Side-chain substitutions in a minibinder against a putative NADH-flavin reductase

The target was a putative NADH-flavin reductase from Alphaproteobacteria.

Target sequence: MKLLILGASGRTGKFILEQALARGHQVVALARNPDSLAAQANLTIIKGTPTDANDLAIAAAGCEAILVALNNPRSSDAPWAKPLTKEKILTKVAQNIIALGEKRVVFLSAAGVGDSFDTAPWIMRFLIQRTNLGYAYADHNSVEQAFRASNASWTLVRAMGLSNSEKEKKLIVGTATDPKPGMMIRRSTVAGFMLDCAESGAHIHETPVVSEK

Starting binder sequence: GRRERRRRRREFRRRFLRHFDRYEERVDESGGADIDRHDAELLAQALAVAEELKFGDELRAALFMAQ

This is the structural model for those sequences.
Amino acid sequence: MKLLILGASGRTGKFILEQALARGHQVVALARNPDSLAAQANLTIIKGTPTDANDLAIAAAGCEAILVALNNPRSSDAPWAKPLTKEKILTKVAQNIIALGEKRVVFLSAAGVGDSFDTAPWIMRFLIQRTNLGYAYADHNSVEQAFRASNASWTLVRAMGLSNSEKEKKLIVGTATDPKPGMMIRRSTVAGFMLDCAESGAHIHETPVVSEK
Amino acid sequence: GRRERRRRRREFRRRFLRHFDRYEERVDESGGADIDRHDAELLAQALAVAEELKFGDELRAALFMAQ
């Protein structure tokens, strides 16, 4: 397939890029800094930002699906770390994608977003409500609302805690409660699941919760 | 049991919020200087509290939400 990846240099996005190329896909990566990505066969690197509608439209041209692994930037990973911007950057990207028309989109969201909040583990709910993690969750809520109101063929992947662990575990795909999710999922496993969704058309208009046990 | 776990959750939330407030005070006092050191110190303290209250693995998992 020909795939657009947003966030290809990020912690999860790098696994999406690596696995997409290993599966034989053609990849377009839209990057603010093209030097953050190494030139490779079957990879086209386009300079730009997904918050610019024209940059996104150019990058998406001829792509069969769009995979999004972006984050709201903060000063650190700590729950008290302040956001670098209070703007809803992910929502702006979602709006720009929706403006392209009926696209296949696999968008990395988070467990605890939307109707998965009340059934999330207590410590996730606490951090969302009482720390600066709440800024990212507010943006993800707005992203999900925008896609639900759109014509896009979207999948919103609600990942549990992201990990770079090398320990092999079993993927769990379900609702927020059934099967009961584990606390963590490897970023490499999330990347594989997102690619599977793009390839098969699975989970169109669904919000799967993904974890490992 | 379930009653004991709820008590530990309340204690963690109370102690963690004091750490959060203390972090903001230290950053304000320093004008943002040494923010990385303050992060490391308070994160280590929060993890130690979580380990004491048997939520260490849960806090570690939650720290990487949407990241």

All structures were computed, and every effect on binding was estimated by scoring the modelled interface, with nothing measured.

The first step was D39A, in the binder's second helix, where Asp39 had hydrogen-bonded to the target loop residues Ser76 and Trp80. The substitution was predicted to be harmful, and the starting design remained the parent sequence. Ala39 made only a backbone hydrogen bond to Trp80, and contacts shifted along the binder's first helix. The carboxylate probably helped to position the binder against this loop, which a methyl group could not do.

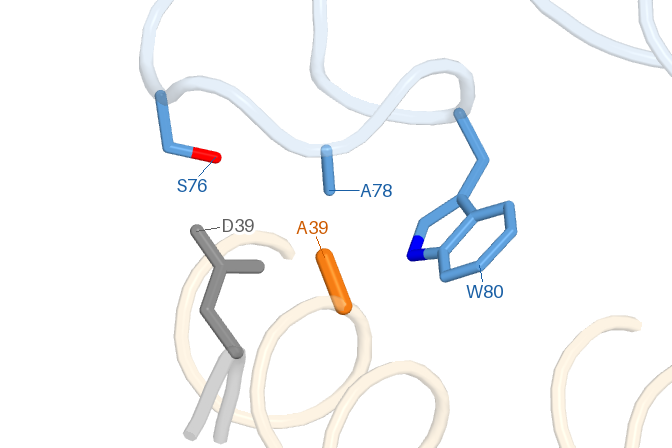
D39A, with the old side chain in gray, the new one in orange, and target residues Ser76, Ala78 and Trp80 in blue. Each close-up shows one of several predicted models, with close polar atoms joined by dashes; a bond that most other predictions lack is treated as absent in the text.

Next came F16W/L42F. Binder Phe16, in the first helix, had lain against target Trp80, Phe126, Leu127 and Thr131, while Leu42, in the second, had also touched Trp80. By the score the pair was far inferior, and it was dropped. The variant could not be placed reliably on the target. Larger side chains may have crowded the space around Trp80, but neither substitution could be blamed individually.

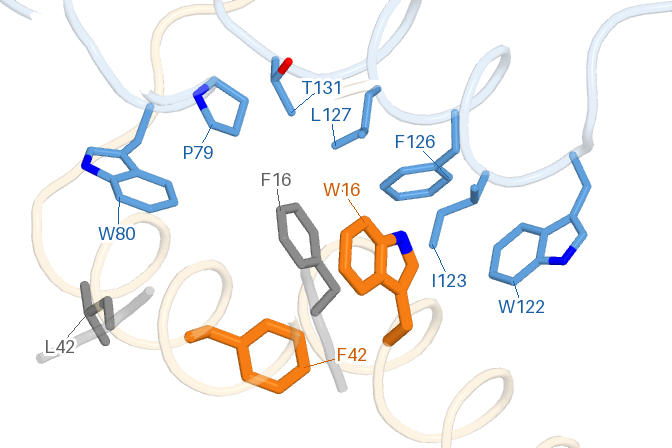
F16W/L42F, shown with target Pro79, Trp80, Trp122, Ile123, Phe126, Leu127 and Thr131.

R5E/F64A altered both ends of the binder. Arg5, in the first helix, had only grazed target Trp122, and Phe64, in the third, had formed a backbone-to-backbone hydrogen bond with target Leu162. This combination was predicted to be helpful and became the parent sequence. Glu5 had no lasting contact, whereas Ala64 rested against target Met184. Binder Met65 gained target Met160 and Gly161, and binder Ala66 reached target Pro79, although some contacts lapsed, including the hydrogen bond from binder Asp39 to target Trp80. Removing the ring may have let the binder's tail settle closer, but this step did not separate the two substitutions.

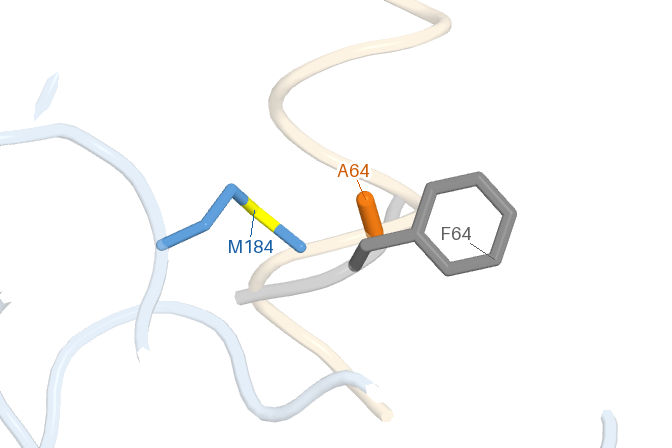
F64A beside target Met184, with the old binder laid onto the new pose.

R9K changed a first-helix arginine that had leaned on target Trp122, close to the like charge of target Arg125. It was predicted to be harmless but offered no advantage, so Arg9 stayed. Lys9 also lay against Trp122, and the backbone bond from binder position 64 to target Leu162 returned. Lysine, another long chain with a positive tip, apparently filled the same role.

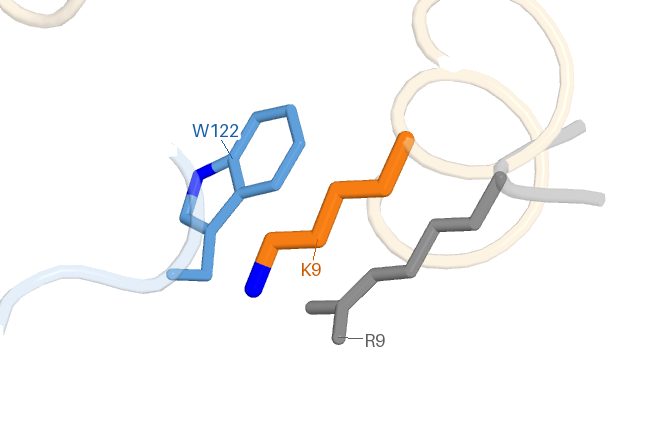
R9K, shown with target Trp122.

E24R reversed a charge farther along the first helix, where Glu24 had brushed target Lys82 and Asn132. The variant was inferior by the score and was set aside. Arg24 found no steady partner, and among other shifts, binder Phe20 lost target Thr131 and binder Leu63 lost target Trp80. Repulsion from Lys82 was a plausible cause, since even a glancing neighbor can feel a nearby charge.

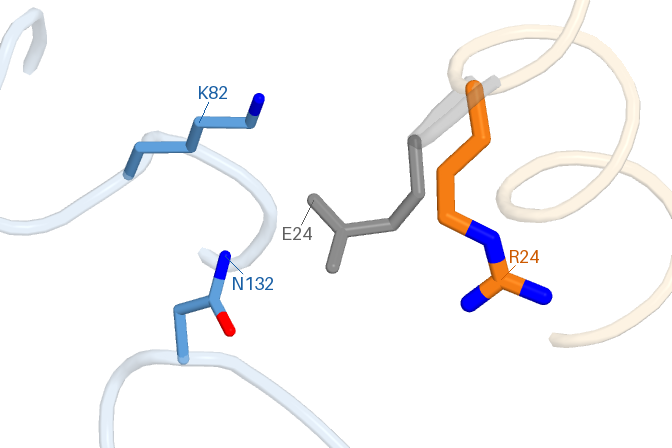
E24R, shown with target Lys82 and Asn132.

In the following step, F12N replaced a first-helix ring that had rested against target Trp122 and Phe126. The predicted effect was very harmful, and Phe12 was retained. No dependable binding arrangement emerged for the variant. A short, polar amide was presumably a poor partner for the broad aromatic faces on this target helix.

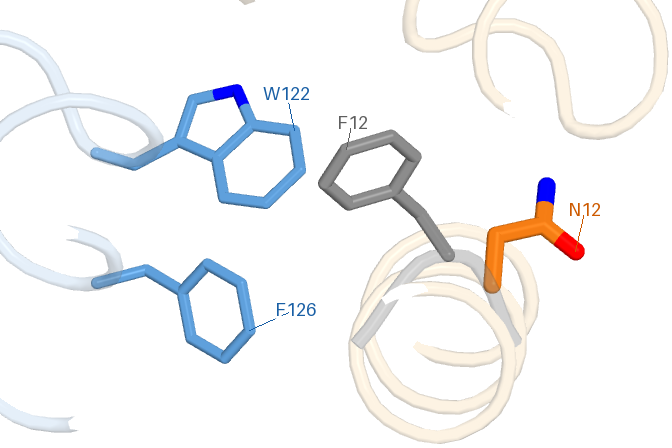
F12N laid onto the pose of the parent sequence, with target Trp122 and Phe126.

F12A put a small nonpolar residue in place of the same phenylalanine, beside target Trp122 and Phe126. This variant was also far inferior by the score and was discarded, its position on the target again uncertain. Taken with the asparagine result, it suggested that polarity alone had not been the problem and that the site needed the surface area of a large side chain.

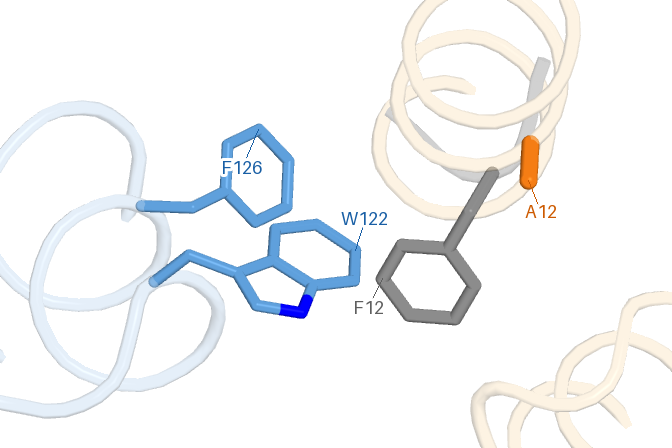
F12A laid onto the pose of the parent sequence, with target Trp122 and Phe126.

F16H exchanged the binder ring that spanned target Trp80, Phe126, Leu127 and Thr131 for an imidazole. It was predicted to be very harmful and was not kept. Of those partners, His16 held only Phe126, and its binder neighbors Leu17 and Phe20 lost target Arg130 and Thr131, respectively. The smaller, more polar ring seemed unable to bridge the target's loop and helix, so aromatic character alone was probably insufficient.

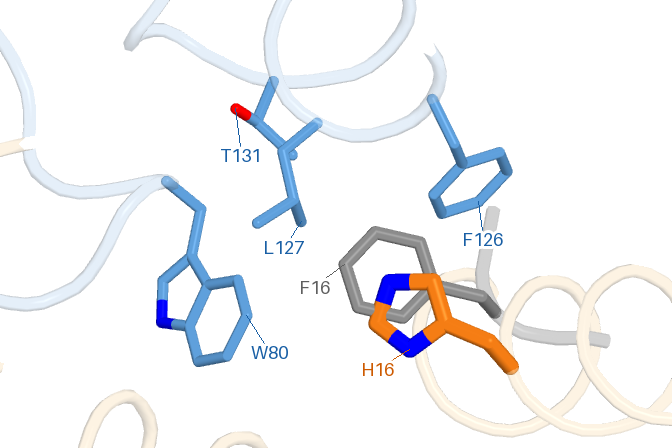
F16H among target Trp80, Phe126, Leu127 and Thr131.

R9M removed the charge from binder Arg9, which had touched target Trp122 near target Arg125. By the score, the result was far inferior to the parent sequence, which stood unchanged. Met9 still touched Trp122, but packing shifted elsewhere, with binder Phe20, Leu63 and Ala66 losing target Thr131, Trp80 and Leu133, respectively. The local contacts did not explain so large a penalty, and relieving an apparent charge conflict brought no net benefit.

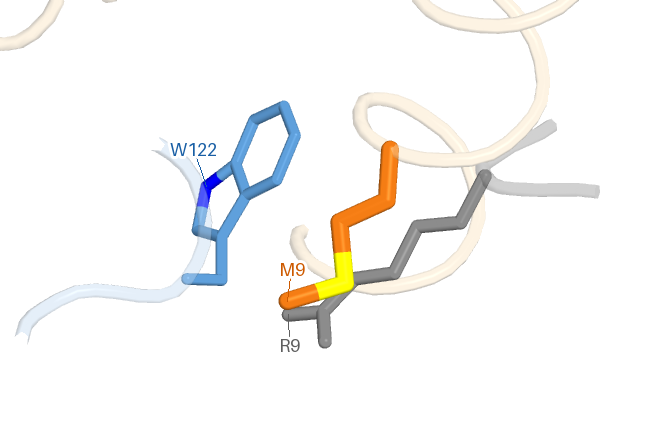
R9M, shown with target Trp122.

The next step, L43R, concerned a second-helix leucine that had sat against target Trp80. The substitution was predicted to be helpful and was carried into the parent sequence. Arg43 kept the contact with Trp80, and binder Asp39 recovered its hydrogen bond to that residue. Arginine can lay its long chain or flat, charged head against an indole while remaining partly in water, which may have suited this loop better than leucine did.

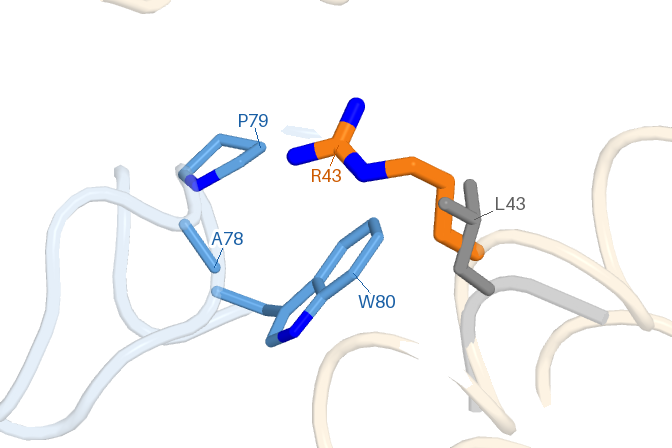
L43R beside target Ala78, Pro79 and Trp80.

E5R/R9K was then made in the first helix. Binder Glu5 had lacked a steady partner, and binder Arg9 had lain against target Trp122. The pair was level with the parent sequence by the score and was not adopted. Arg5 just reached Trp122, while Lys9 preserved the packing there. Position 5 thus appeared indifferent to the sign of its charge, which pointed indirectly to F64A as the source of the gain from R5E/F64A.

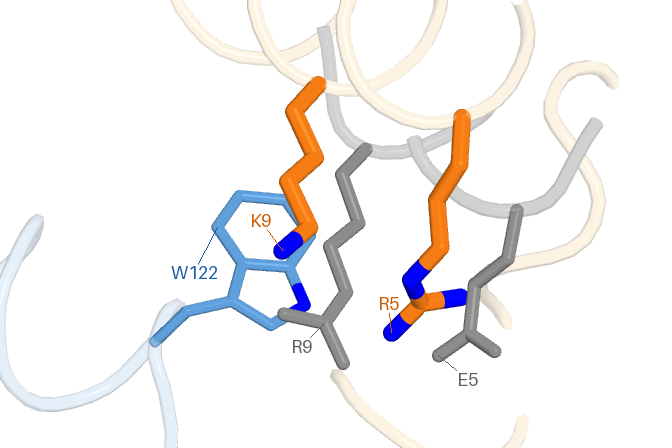
E5R/R9K, shown with target Trp122.

L17F introduced a ring into the first helix, where Leu17 had contacted target Phe126 and Arg130. Its predicted effect was harmful, so leucine stayed. Phe17 retained Arg130 but lost Phe126, and added contacts from binder Ala64 to target Gly161 and Leu162 did not compensate. The branched aliphatic chain probably fitted beside Phe126 more easily than a larger, rigid ring.

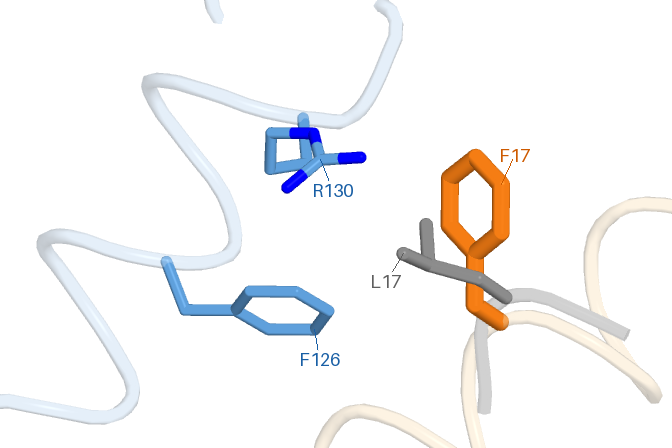
L17F, shown with target Phe126 and Arg130.

R9K was tried alone in the parent sequence that now carried Arg43, with binder Arg9 still against target Trp122 and near target Arg125. The exchange was predicted to be harmless, without a gain to justify keeping it. Lys9 took over the Trp122 contact and nothing shifted elsewhere, making it unlikely that E5R/R9K had concealed two opposing effects.

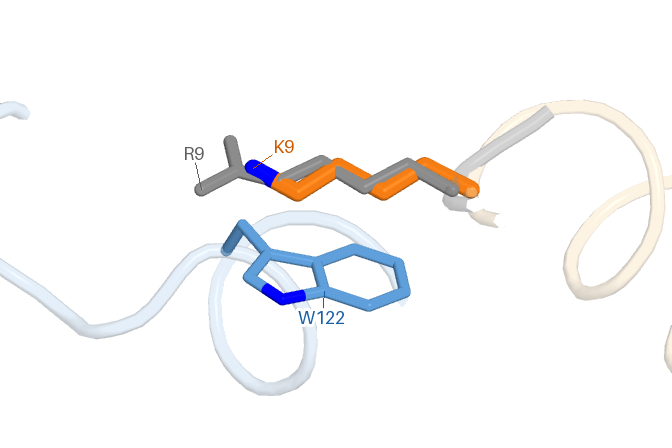
R9K beside target Trp122.

A61D placed an acid in the third helix, where Ala61 had made only glancing contact with target Met183 and Met184. This variant was superior by the score and became the parent sequence. Asp61 settled against Met183, as did binder Met65, while binder Ala66 lost target Leu133. No salt bridge or hydrogen bond appeared for the aspartate, so closer packing on this target loop was the likelier explanation, and the role of the charge remained unclear.

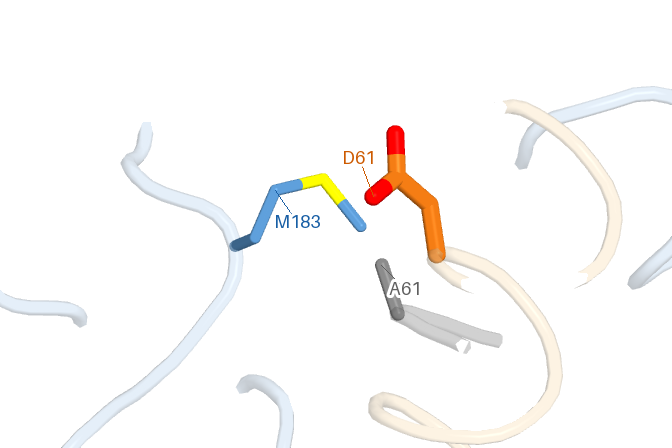
A61D, shown with target Met183.

F16E placed an acid in the first helix, at the phenylalanine that touched target Trp80, Phe126, Leu127 and Thr131. It was predicted to be very harmful and was rejected. The model gave no trustworthy placement for the binder. The substitution removed a broad hydrophobic surface and would probably have forced a carboxylate to shed water among largely nonpolar neighbors.

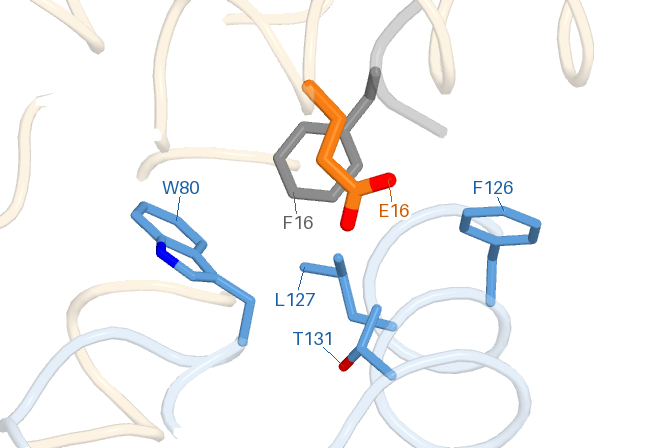
F16E, shown with target Trp80, Phe126, Leu127 and Thr131.

With Asp61 in the parent sequence, R9K once more replaced the binder arginine lying on target Trp122. The variant was neither superior nor inferior by the score, and arginine was retained. Lys9 made the same contact, supporting the view that the two basic residues were interchangeable here across these backgrounds.

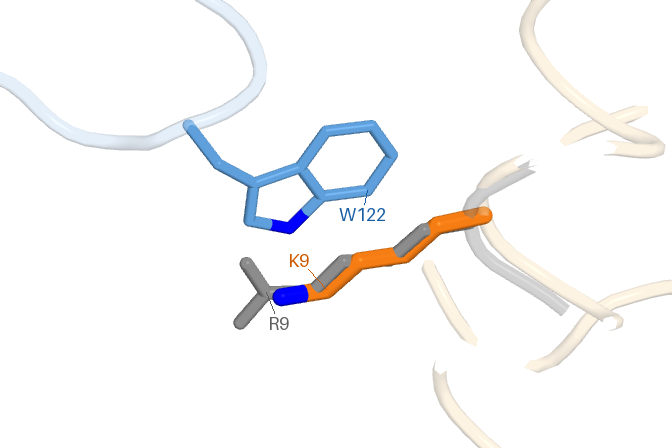
R9K next to target Trp122.

R13E reversed the charge of a first-helix arginine that had rested on target Phe126. The substitution was predicted to be harmless, though no improvement, and it was not carried forward. Glu13 also rested on Phe126. The contact likely depended on the methylene groups common to both side chains, with little contribution from the charged ends.

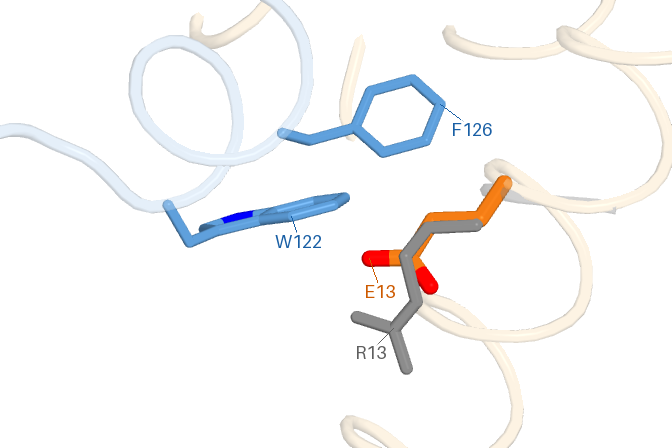
R13E, shown with target Trp122 and Phe126.

The best design overall carried R5E/L43R/A61D/F64A. It was far superior to the starting design by the score, and its interface was predicted with confidence.

Final binder sequence: GRREERRRRREFRRRFLRHFDRYEERVDESGGADIDRHDAELRAQALAVAEELKFGDELRDALAMAQ

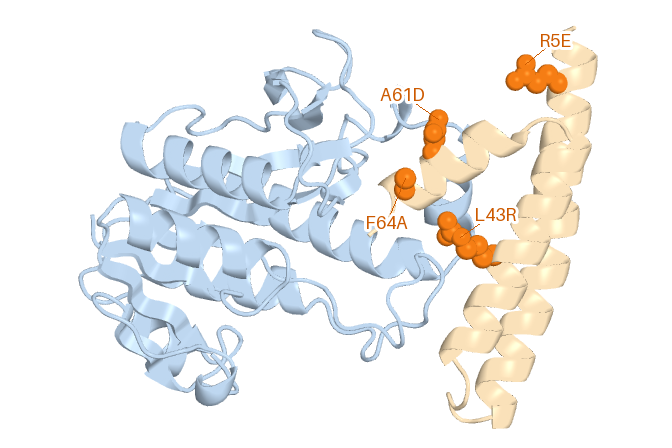
The whole final complex, with the target in pale blue, the binder in pale orange, and side chains that differ from the start as orange spheres.

Above all, the predictions favored a closely fitted hydrophobic face against target Trp122, Phe126 and their helical neighbors, extending to the loop residue Trp80. Binder Phe12 and Phe16 carried this face, flanked by Leu17 and Phe20. Position 12 appeared to need a large nonpolar side chain, position 16 did best with phenylalanine, and position 17 preferred leucine to a ring. Around target Trp80, the predictions favored a hydrogen-bonding aspartate at binder position 39 and arginine at 43. Near target Met183 and Met184, they favored aspartate at binder position 61 and, less directly, a small residue at 64.

At the margins, charge mattered selectively. Binder position 24 favored glutamate, which in the final model formed a salt bridge with target Lys82 and a hydrogen bond with target Asn132. Position 9 favored a long basic residue, either arginine or lysine, whereas positions 5 and 13 accepted either charge. The binder changes to avoid, as far as the predictions went, were small or polar replacements for Phe12 and Phe16, added bulk at 17 or at 16 and 42 together, loss of the carboxylate at 39, methionine at 9, and a positive charge facing target Lys82.